User: The target is an acyl carrier protein from Gammaproteobacteria.

Target sequence: MTSIQNQIEELLGTFWDEREIAIASDPTSINDLGAPMDSLTACEAMIDIDVIVGKKVPVEVVIRNGGYESRDQFIQQVTEGVLTYLGKGNE

Starting nanobody, numbered sequentially along the chain: QVQLVESGGGLVRPGGSLRLSCAASGSTSGISAMGWYRQAPGKQRELVARILRRGLKIYADSVKGRFTISRDNAKNAVYLQMNSLKPEDTAVYYCNAINALLTLEEYWGQGTQVTVSS

Predicted starting complex, target first:
């Protein structure tokens, strides 16, 4: 069984790659803050994250307001935020 | 408010193939994932395969390369193509659907028996 962390990372990579294709097809869609992945679009990934982890994870705790500048930043920061949230039940 | 109906189970020899189908009805617009679990006698129910609304497919290690999950959005249906079946795949297979839009709600079918035996 693929780990929860690996499933999250794969989902986020797919989500980023879909956004890159959308931007290539319509460059004006990148316009608001200049970030390739804005925070509103990133929040849509949380629906799929909730399925993977089996509970609702608050988007405001995980998704940064300024969006994300790179694929690696997006995957790393969102994954870390989700796993940190899930670990808070052990604090 | 989501009903799931499985079909396609049966008896098959080792090395054979089966295709499971699951049709969803009711309030299906909020479904975020669909998939298949299985439970063999005396064992815990385990995830076999899942497909998320964005197309990501998740497989148990024991079935990777042999089973393929697919979806037909027009029919609100998911399918599990099971190739190279082994006696260890013998179980009741359950369709599962998840609505994760507001809360996290799960729905289950009644199950379909798959038996792999000489």
């Amino acid at each position: 069984m693929t780990s929860i962390q690996n499933q999250i990372e794969e989902l986020l990579g797919t989500f980023w790659d879909e956004r890159e294709i959308a931007i290539a097809s319509d460059p004006t869609s990148i316009n608001d803050l200049g970030a390739p992945m804005d925070s509103l679009t990133a929040c849509e990934a949380m629906i799929d994250i909730d399925v993977i982890v089996g509970k609702k994870v608050p988007v405001e705790v995980v998704i940064r307001n300024g969006g994300y500048e790179s694929r690696d930043q997006f995957i790393q920061q969102v994954t870390e935020g989700v796993l940190t949230y899930l670990g808070k039940g052990n604090e | 408010q989501v009903q799931l109906v499985e079909s396609g189970g049966g008896l098959v020899r080792p090395g054979g193939s089966l295709r499971l189908s699951c049709a969803a009805s009711g309030s299906t617009s909020g479904i975020s994932a669909m998939g298949w679990y299985r439970q063999a006698p005396g064992k815990q129910r385990e995830l076999v395969a899942r497909i998320l609304r964005r197309g990501l497919k998740i497989y148990a290690d024991s079935v990777k390369g042999r089973f393929t999950i697919s979806r037909d959005n027009a029919k609100n249906a998911v399918y599990l193509q099971m190739n190279s079946l082994k006696p260890e795949d013998t179980a009741v297979y359950y369709c599962n659907a998840i609505n994760a839009l507001l809360t996290l709600e799960e729905y289950w079918g009644q199950g379909t028996q798959v038996t792999v035996s000489s």

Reply: All structures and effects on binding here are computed, not measured, with each design judged by its predicted interface.

User: What does Leu101Phe in the nanobody's CDR3 do?

Reply: Its predicted effect is neutral, so the starting design remains the current lead. Leu101 rests against target Ile47 and makes a backbone hydrogen bond to target Lys56. Phenylalanine keeps the hydrophobic contact but loses the bond. The site seems to have room for either an aliphatic or an aromatic side chain.

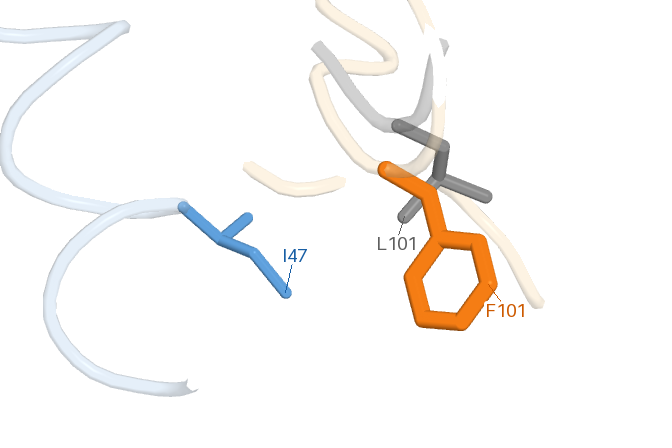
Leu101Phe beside target Ile47, with the old side chain in gray, the new one in orange and target residues in blue. Here and below, any dashes link polar atoms that lie close in one sampled model; the discussion ignores those that don't recur across predictions.

User: What about Leu102Ile and Leu104Ile together, also in CDR3?

Reply: This variant scores level with the current lead and is not kept. Binder residue 102 only grazes target Lys56 in either form. Leu104 lies against target Gly54 and Lys55, and isoleucine also reaches Asp50 and Lys56. Both swaps preserve size and hydrophobicity, and the wider contact brings no evident gain.

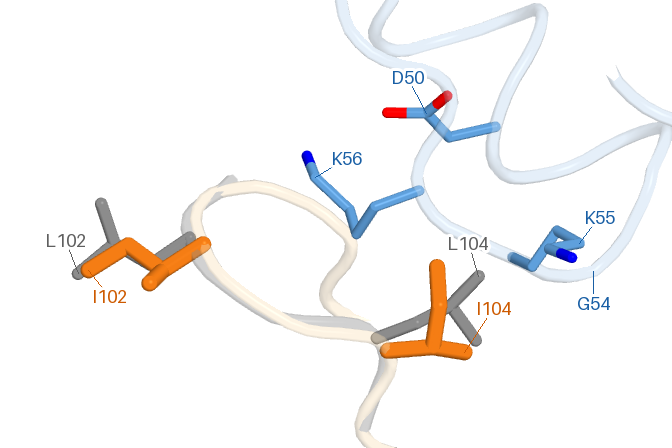
Leu104Ile and Leu102Ile with target Asp50, Gly54, Lys55 and Lys56.

User: How do Arg53Ser and Ile58Val in CDR2 fare?

Reply: Affinity is expected to stay about the same, and the lead stands. Binder Arg53 forms a salt bridge with target Asp48, hydrogen-bonds to the Glu44 backbone and leans on Ile47, whereas serine merely brushes Asp48. Binder Leu101 also loses its contacts. On the other side, binder Val58 adds target Met1 to the existing Gln7 contact, and binder Leu52 gains Asp48, so losses and gains may cancel.

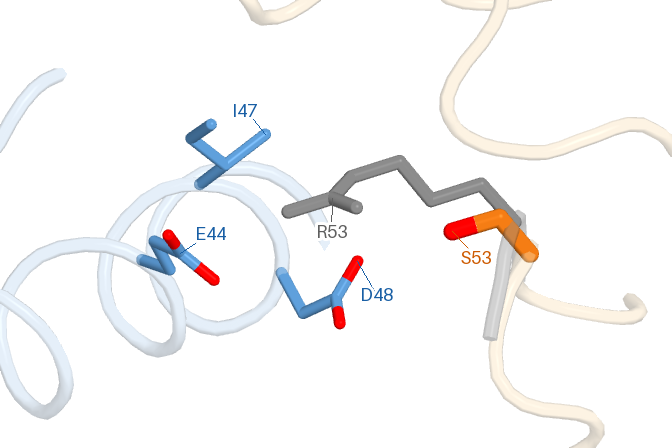
Arg53Ser near target Glu44, Ile47 and Asp48.

User: And Leu52Tyr with Ile58Val, both in CDR2?

Reply: The pair is expected to reduce affinity and is dropped. Binder Leu52 sits on the hydrophobic target residues Val51 and Ile52, and tyrosine extends to Leu11 and Asp48 as well. However, Val58 slips off target Gln7 and hardly reaches Met1, while binder Ala33, Arg54 and Asp61 each lose a contact. The bulky ring may displace its neighbors, though this variant alone cannot separate the mutations.

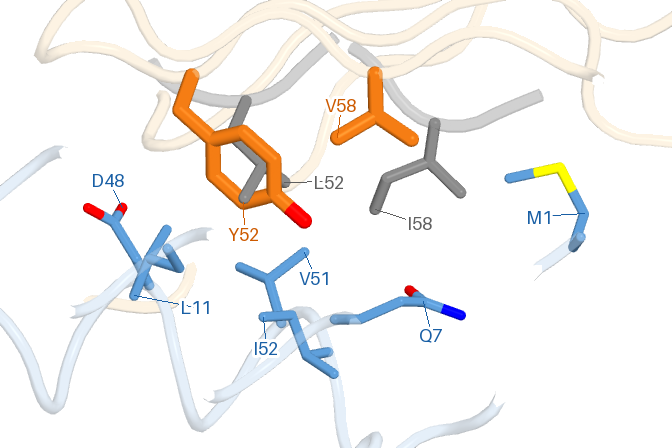
Leu52Tyr and Ile58Val with target Met1, Gln7, Leu11, Asp48, Val51 and Ile52.

User: What happens with Thr103Gly and Glu105Asp in CDR3?

Reply: The predicted effect is neutral, and neither is carried forward. Binder residue 103 just skims target Lys56 before and after, and residue 105 has no consistent target contact with either acid. These side chains appear to contribute little to the interface.

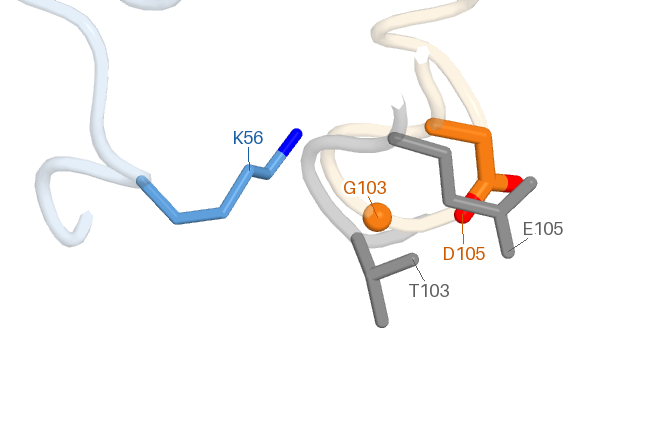
Thr103Gly and Glu105Asp with target Lys56.

User: Does Leu102Lys in CDR3 change anything?

Reply: It scores on a par with the current lead, which stays. Like the leucine, the new lysine makes only glancing contact with target Lys56. Accepting a charge in place of a hydrophobic group suggests that this position faces mostly solvent.

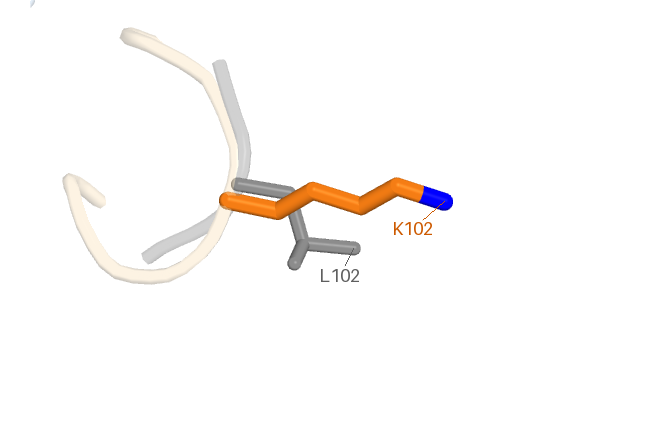
Leu102Lys, with no target residue close enough to be drawn.

User: What about Arg53Tyr in CDR2?

Reply: No real change in affinity is expected, so it is not adopted. Tyrosine gives up the salt bridge to target Asp48 and the bond to Glu44, but still covers Ile47. The backbones of binder residues 53 and 54 now hydrogen-bond to Asp48, and Leu52 and Leu104 gain contacts while Asp61 and Leu101 each lose one. The salt bridge therefore looks replaceable.

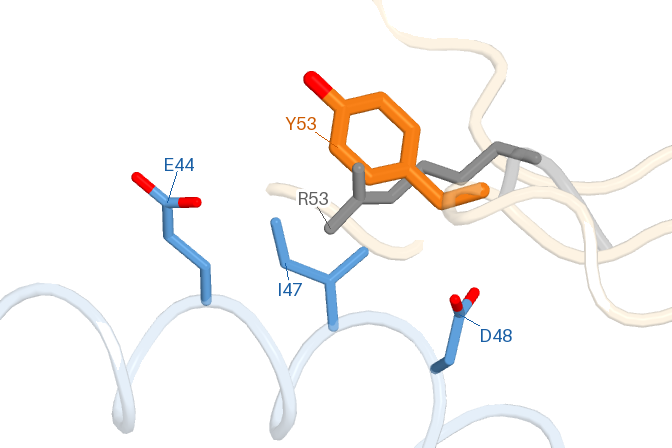
Arg53Tyr with target Glu44, Ile47 and Asp48.

User: How does Arg53Asn in CDR2 do alongside Ala100Ile in CDR3?

Reply: The predicted effect is strongly negative, and both are discarded. The variant has no reliable modelled placement on the target, so its contacts cannot be read. It shortens the binder side chain that reached target Glu44, Ile47 and Asp48, and adds bulk where binder Ala100 makes a backbone hydrogen bond to Lys56. Crowding there is plausible, but either mutation could be responsible.

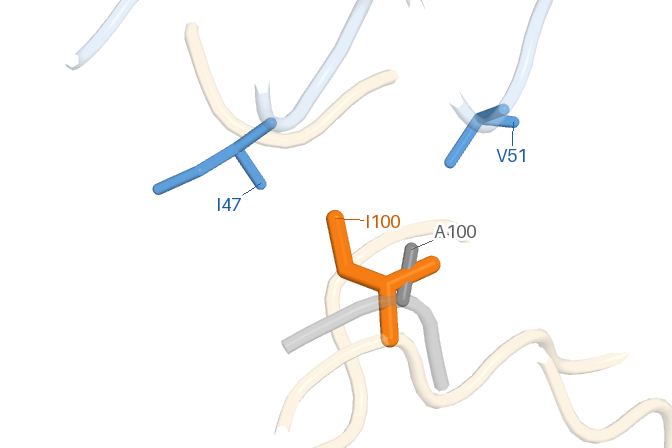
Ala100Ile near target Ile47 and Val51.

User: What does Arg50Thr in CDR2 do?

Reply: It scores below the current lead and is left behind. Binder Arg50 only brushes target Val51, and threonine makes no lasting contact. Binder Leu52 gains Asp48, while Leu101 loses its backbone bond to Lys56. So small a direct contact hardly explains the drop, and the arginine may instead support the surrounding binding surface.

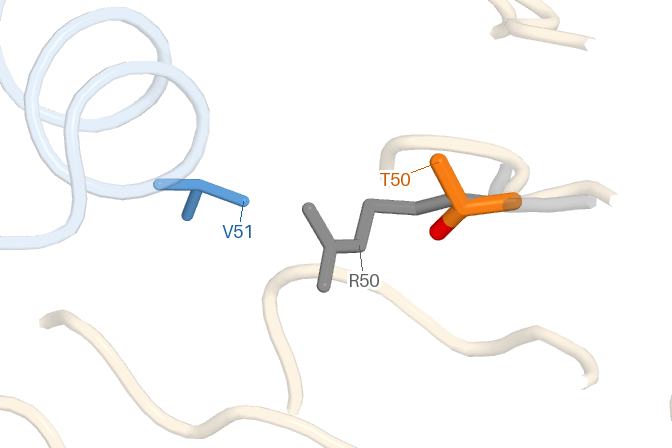
Arg50Thr near target Val51.

User: And Arg50Ser in CDR2 with Leu102Pro in CDR3?

Reply: This combination is expected to reduce affinity, so the lead is unchanged. Both original residues lie at the fringe of contact, near target Val51 and Lys56 respectively, and the variant's binding position is too uncertain to interpret. Serine removes the long arginine and proline restricts the loop backbone, and either could matter.

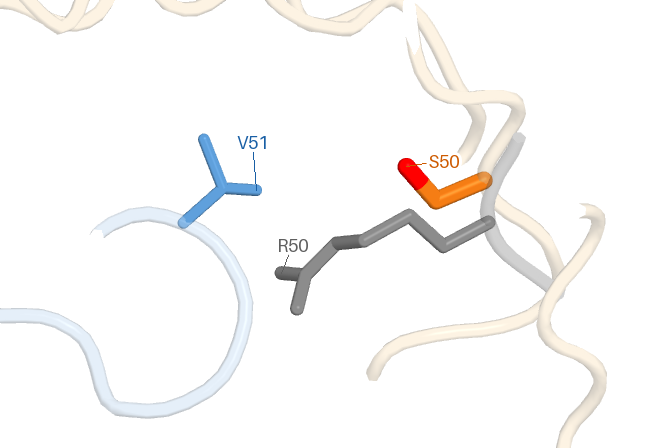
Arg50Ser near target Val51.

User: What about Ile58Val on its own?

Reply: It is expected to enhance affinity and becomes the current lead. The smaller binder side chain keeps target Gln7 and adds Met1. Binder Arg54 picks up target Leu11 as Leu56 lets go of it, and binder Ala33 and Asp61 lose side-by-side contact with Val51 and Met1. Removing a methyl group may let CDR2 settle differently. The result also suggests that Arg53Ser and Leu52Tyr each carried a cost when paired with this mutation.

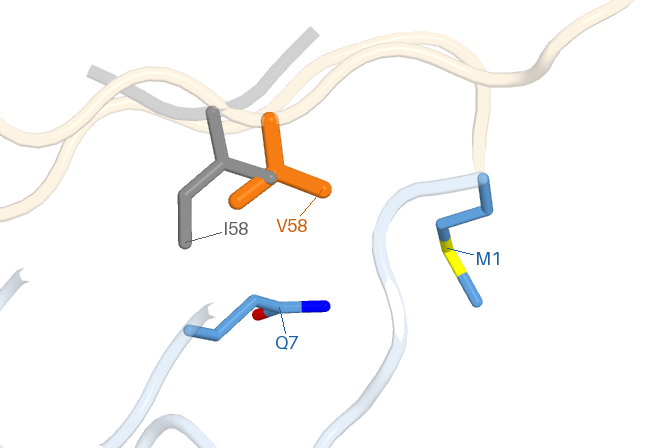
Ile58Val with target Met1 and Gln7.

User: With Val58 in place, how does Arg50Ile fare?

Reply: It scores far below the current lead and is rejected. Although a hydrophobic residue might seem suited to nearby target Val51, no dependable binding arrangement emerges. Every variant replacing binder Arg50 has fallen behind, which suggests that its length or charge matters more than its light contact implies.

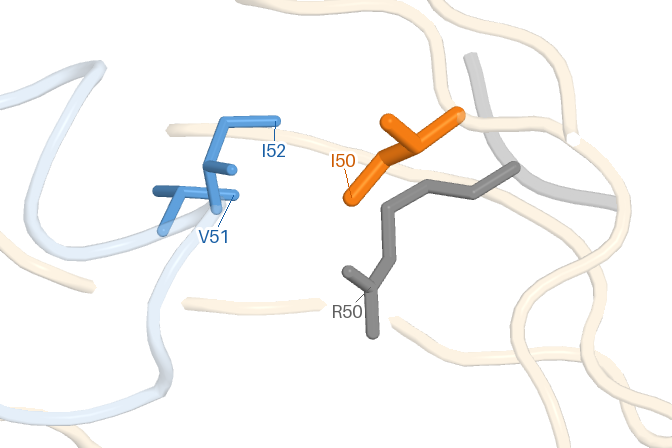
Arg50Ile near target Val51 and Ile52.

User: What is the effect of Leu104His in CDR3?

Reply: A large reduction in affinity is predicted, so leucine stays. Binder Leu104 lies along the target loop at Gly54 and Lys55, but with histidine the complex cannot be modelled with confidence. Since isoleucine was tolerated, this spot probably prefers an aliphatic group to a flat, polar ring.

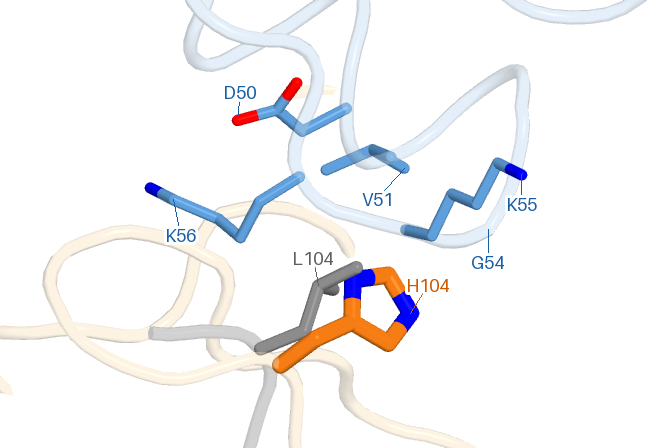
Leu104His with target Asp50, Val51, Gly54, Lys55 and Lys56.

User: And Leu56His in CDR2?

Reply: Its predicted effect is strongly negative, and it is not kept. In the current lead, binder Leu56 rests on target Gln7 and Glu10, whereas histidine shifts to Glu10 and Leu11. Binder Leu52 loses Ile52, Arg53 loses its salt bridge to Asp48, and Arg54 loses Leu11. New contacts from binder Ala33, Arg50 and Leu52 evidently do not compensate. The polar ring may disturb how CDR2 sits against the target helices.

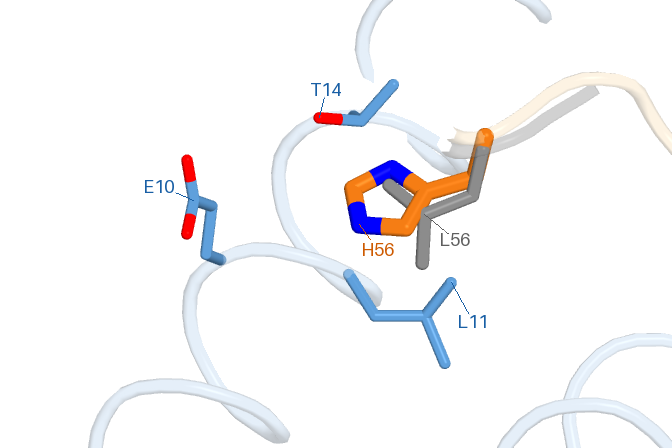
Leu56His with target Glu10, Leu11 and Thr14, the old binder laid onto the new pose.

User: What does Leu52Ser in CDR2 do?

Reply: It is expected to reduce affinity sharply, and the lead holds. Binder Leu52 covers target Val51 and Ile52, and the serine variant finds no convincing position on the target. A small hydroxyl side chain would leave that hydrophobic patch poorly filled. Taken with the tyrosine variant, this points to a need for a medium-sized nonpolar residue.

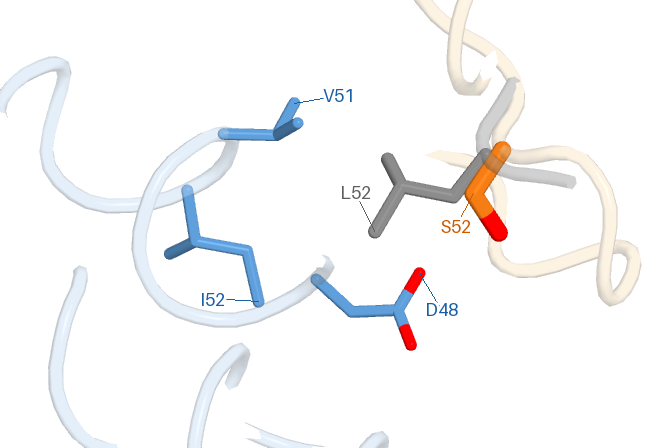
Leu52Ser with target Asp48, Val51 and Ile52, the variant laid onto the earlier design's pose.

User: How about Thr103Asp in CDR3?

Reply: It scores about even with the current lead and is not taken forward. Aspartate could in principle pair with target Lys56, but it stays as marginal a contact as threonine. Binder Leu104 gains target Val51, while Ala100 loses its backbone bond to Lys56. A nearby opposite charge seems to offer little unless the groups actually meet.

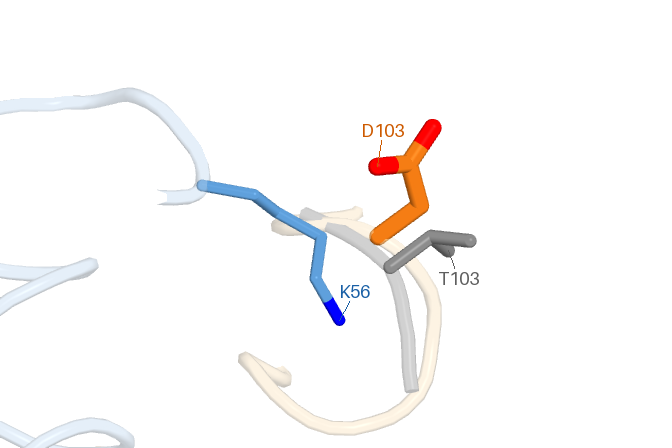
Thr103Asp near target Lys56.

User: What happens with Arg54Glu in CDR2?

Reply: The predicted effect is positive, making this variant the current lead. Binder Arg54 forms salt bridges with target Glu18 and Asp48 while lying against Leu11 and Phe15. Glutamate keeps those hydrophobic contacts, pairs with target Arg19 instead, and hydrogen-bonds to Asp48 through its backbone. Binder Arg53 loses its salt bridge, but Ala33 and Arg50 gain target Val51, and Leu52 gains Asp48. This patch offers both charges, and the shorter side chain may allow a closer fit nearby.

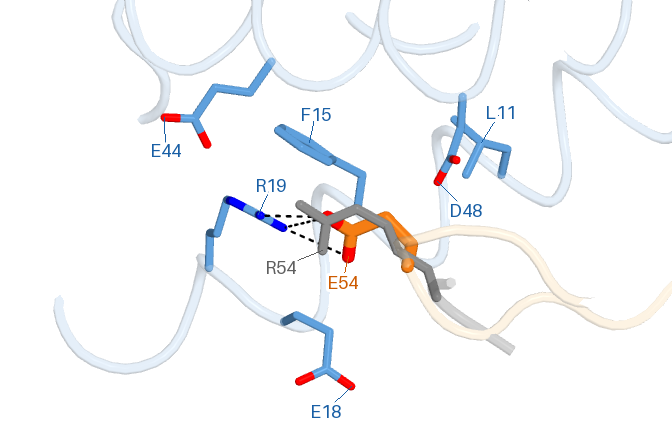
Arg54Glu with target Leu11, Phe15, Glu18, Arg19, Glu44 and Asp48.

User: And Val58Ile in CDR2 together with Leu101Phe in CDR3?

Reply: The pair scores above the current lead and replaces it. The partners are unchanged, with binder residue 58 meeting target Met1 and Gln7 and residue 101 meeting Ile47, so the contacts do not explain the gain. Larger hydrophobic groups might fill these sites better. Earlier, Leu101Phe alone was neutral and valine was preferred at 58, so the benefit seems to depend on context and cannot be assigned to either mutation.

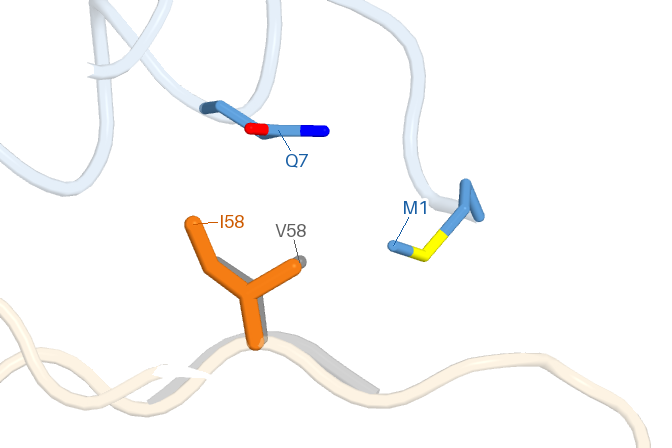
Val58Ile with target Met1 and Gln7.

User: What does Arg53Thr in CDR2 do?

Reply: It is expected to reduce affinity greatly and is not retained. Binder Arg53 now lies against target Ile47 and bonds to Asp48 through its backbone, though it sits near the like-charged Arg19. Threonine removes that possible repulsion and adds a hydrogen bond to Asp48, but loses Ile47. Covering Ile47 may matter more, as the neutral tyrosine variant also hints. Serine lost that contact without an overall drop, but it came with Ile58Val and before Glu54.

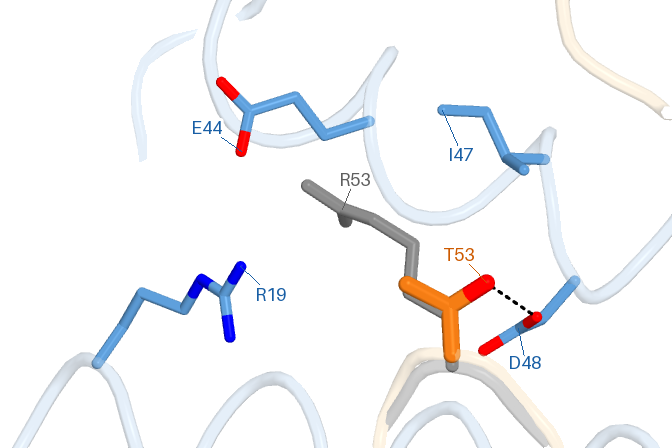
Arg53Thr with target Arg19, Glu44, Ile47 and Asp48.

User: Which design comes out best overall?

Reply: It is the nanobody carrying Arg54Glu and Leu101Phe, with residue 58 back to isoleucine. It scores far above the starting design, and its predicted interface is moderately confident.

Final sequence: QVQLVESGGGLVRPGGSLRLSCAASGSTSGISAMGWYRQAPGKQRELVARILREGLKIYADSVKGRFTISRDNAKNAVYLQMNSLKPEDTAVYYCNAINAFLTLEEYWGQGTQVTVSS

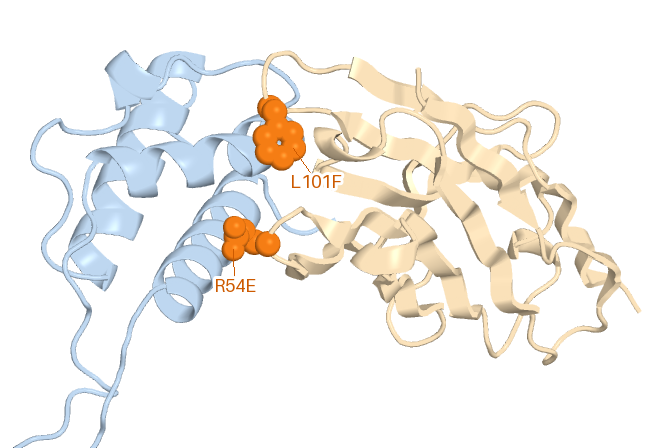
The whole final complex, with the target in pale blue, the binder in pale orange and the side chains that differ from the start as orange spheres.

User: What does this target want from a binder?

Reply: The predictions favor nonpolar cover for target Leu11, Ile47, Val51 and Ile52, supplied largely by CDR2 and CDR3. On the binder, that means leucine at 52 and 56, leucine or phenylalanine against Ile47 at 101, and leucine or isoleucine at 104 beside the target's Gly54 and Lys55. Position 58 takes isoleucine or valine against Met1 and Gln7, depending on the other residues.

Among the binder's polar positions, they favor glutamate at 54 to pair with target Arg19, despite the nearby Glu18 and Asp48. They also favor keeping Arg50, and a side chain at 53 large enough to reach Ile47, such as arginine. Backbone hydrogen bonds to target Asp48 and Lys56 complete the modelled interface, while binder positions 102, 103 and 105 tolerate several changes without gain.

The changes to avoid in the binder are serine and probably tyrosine at 52, histidine at 56 or 104, threonine at 53 alongside Glu54, and shorter replacements for Arg50. Ala100Ile, Arg53Asn and Leu102Pro are also suspect, though each appears only in combination.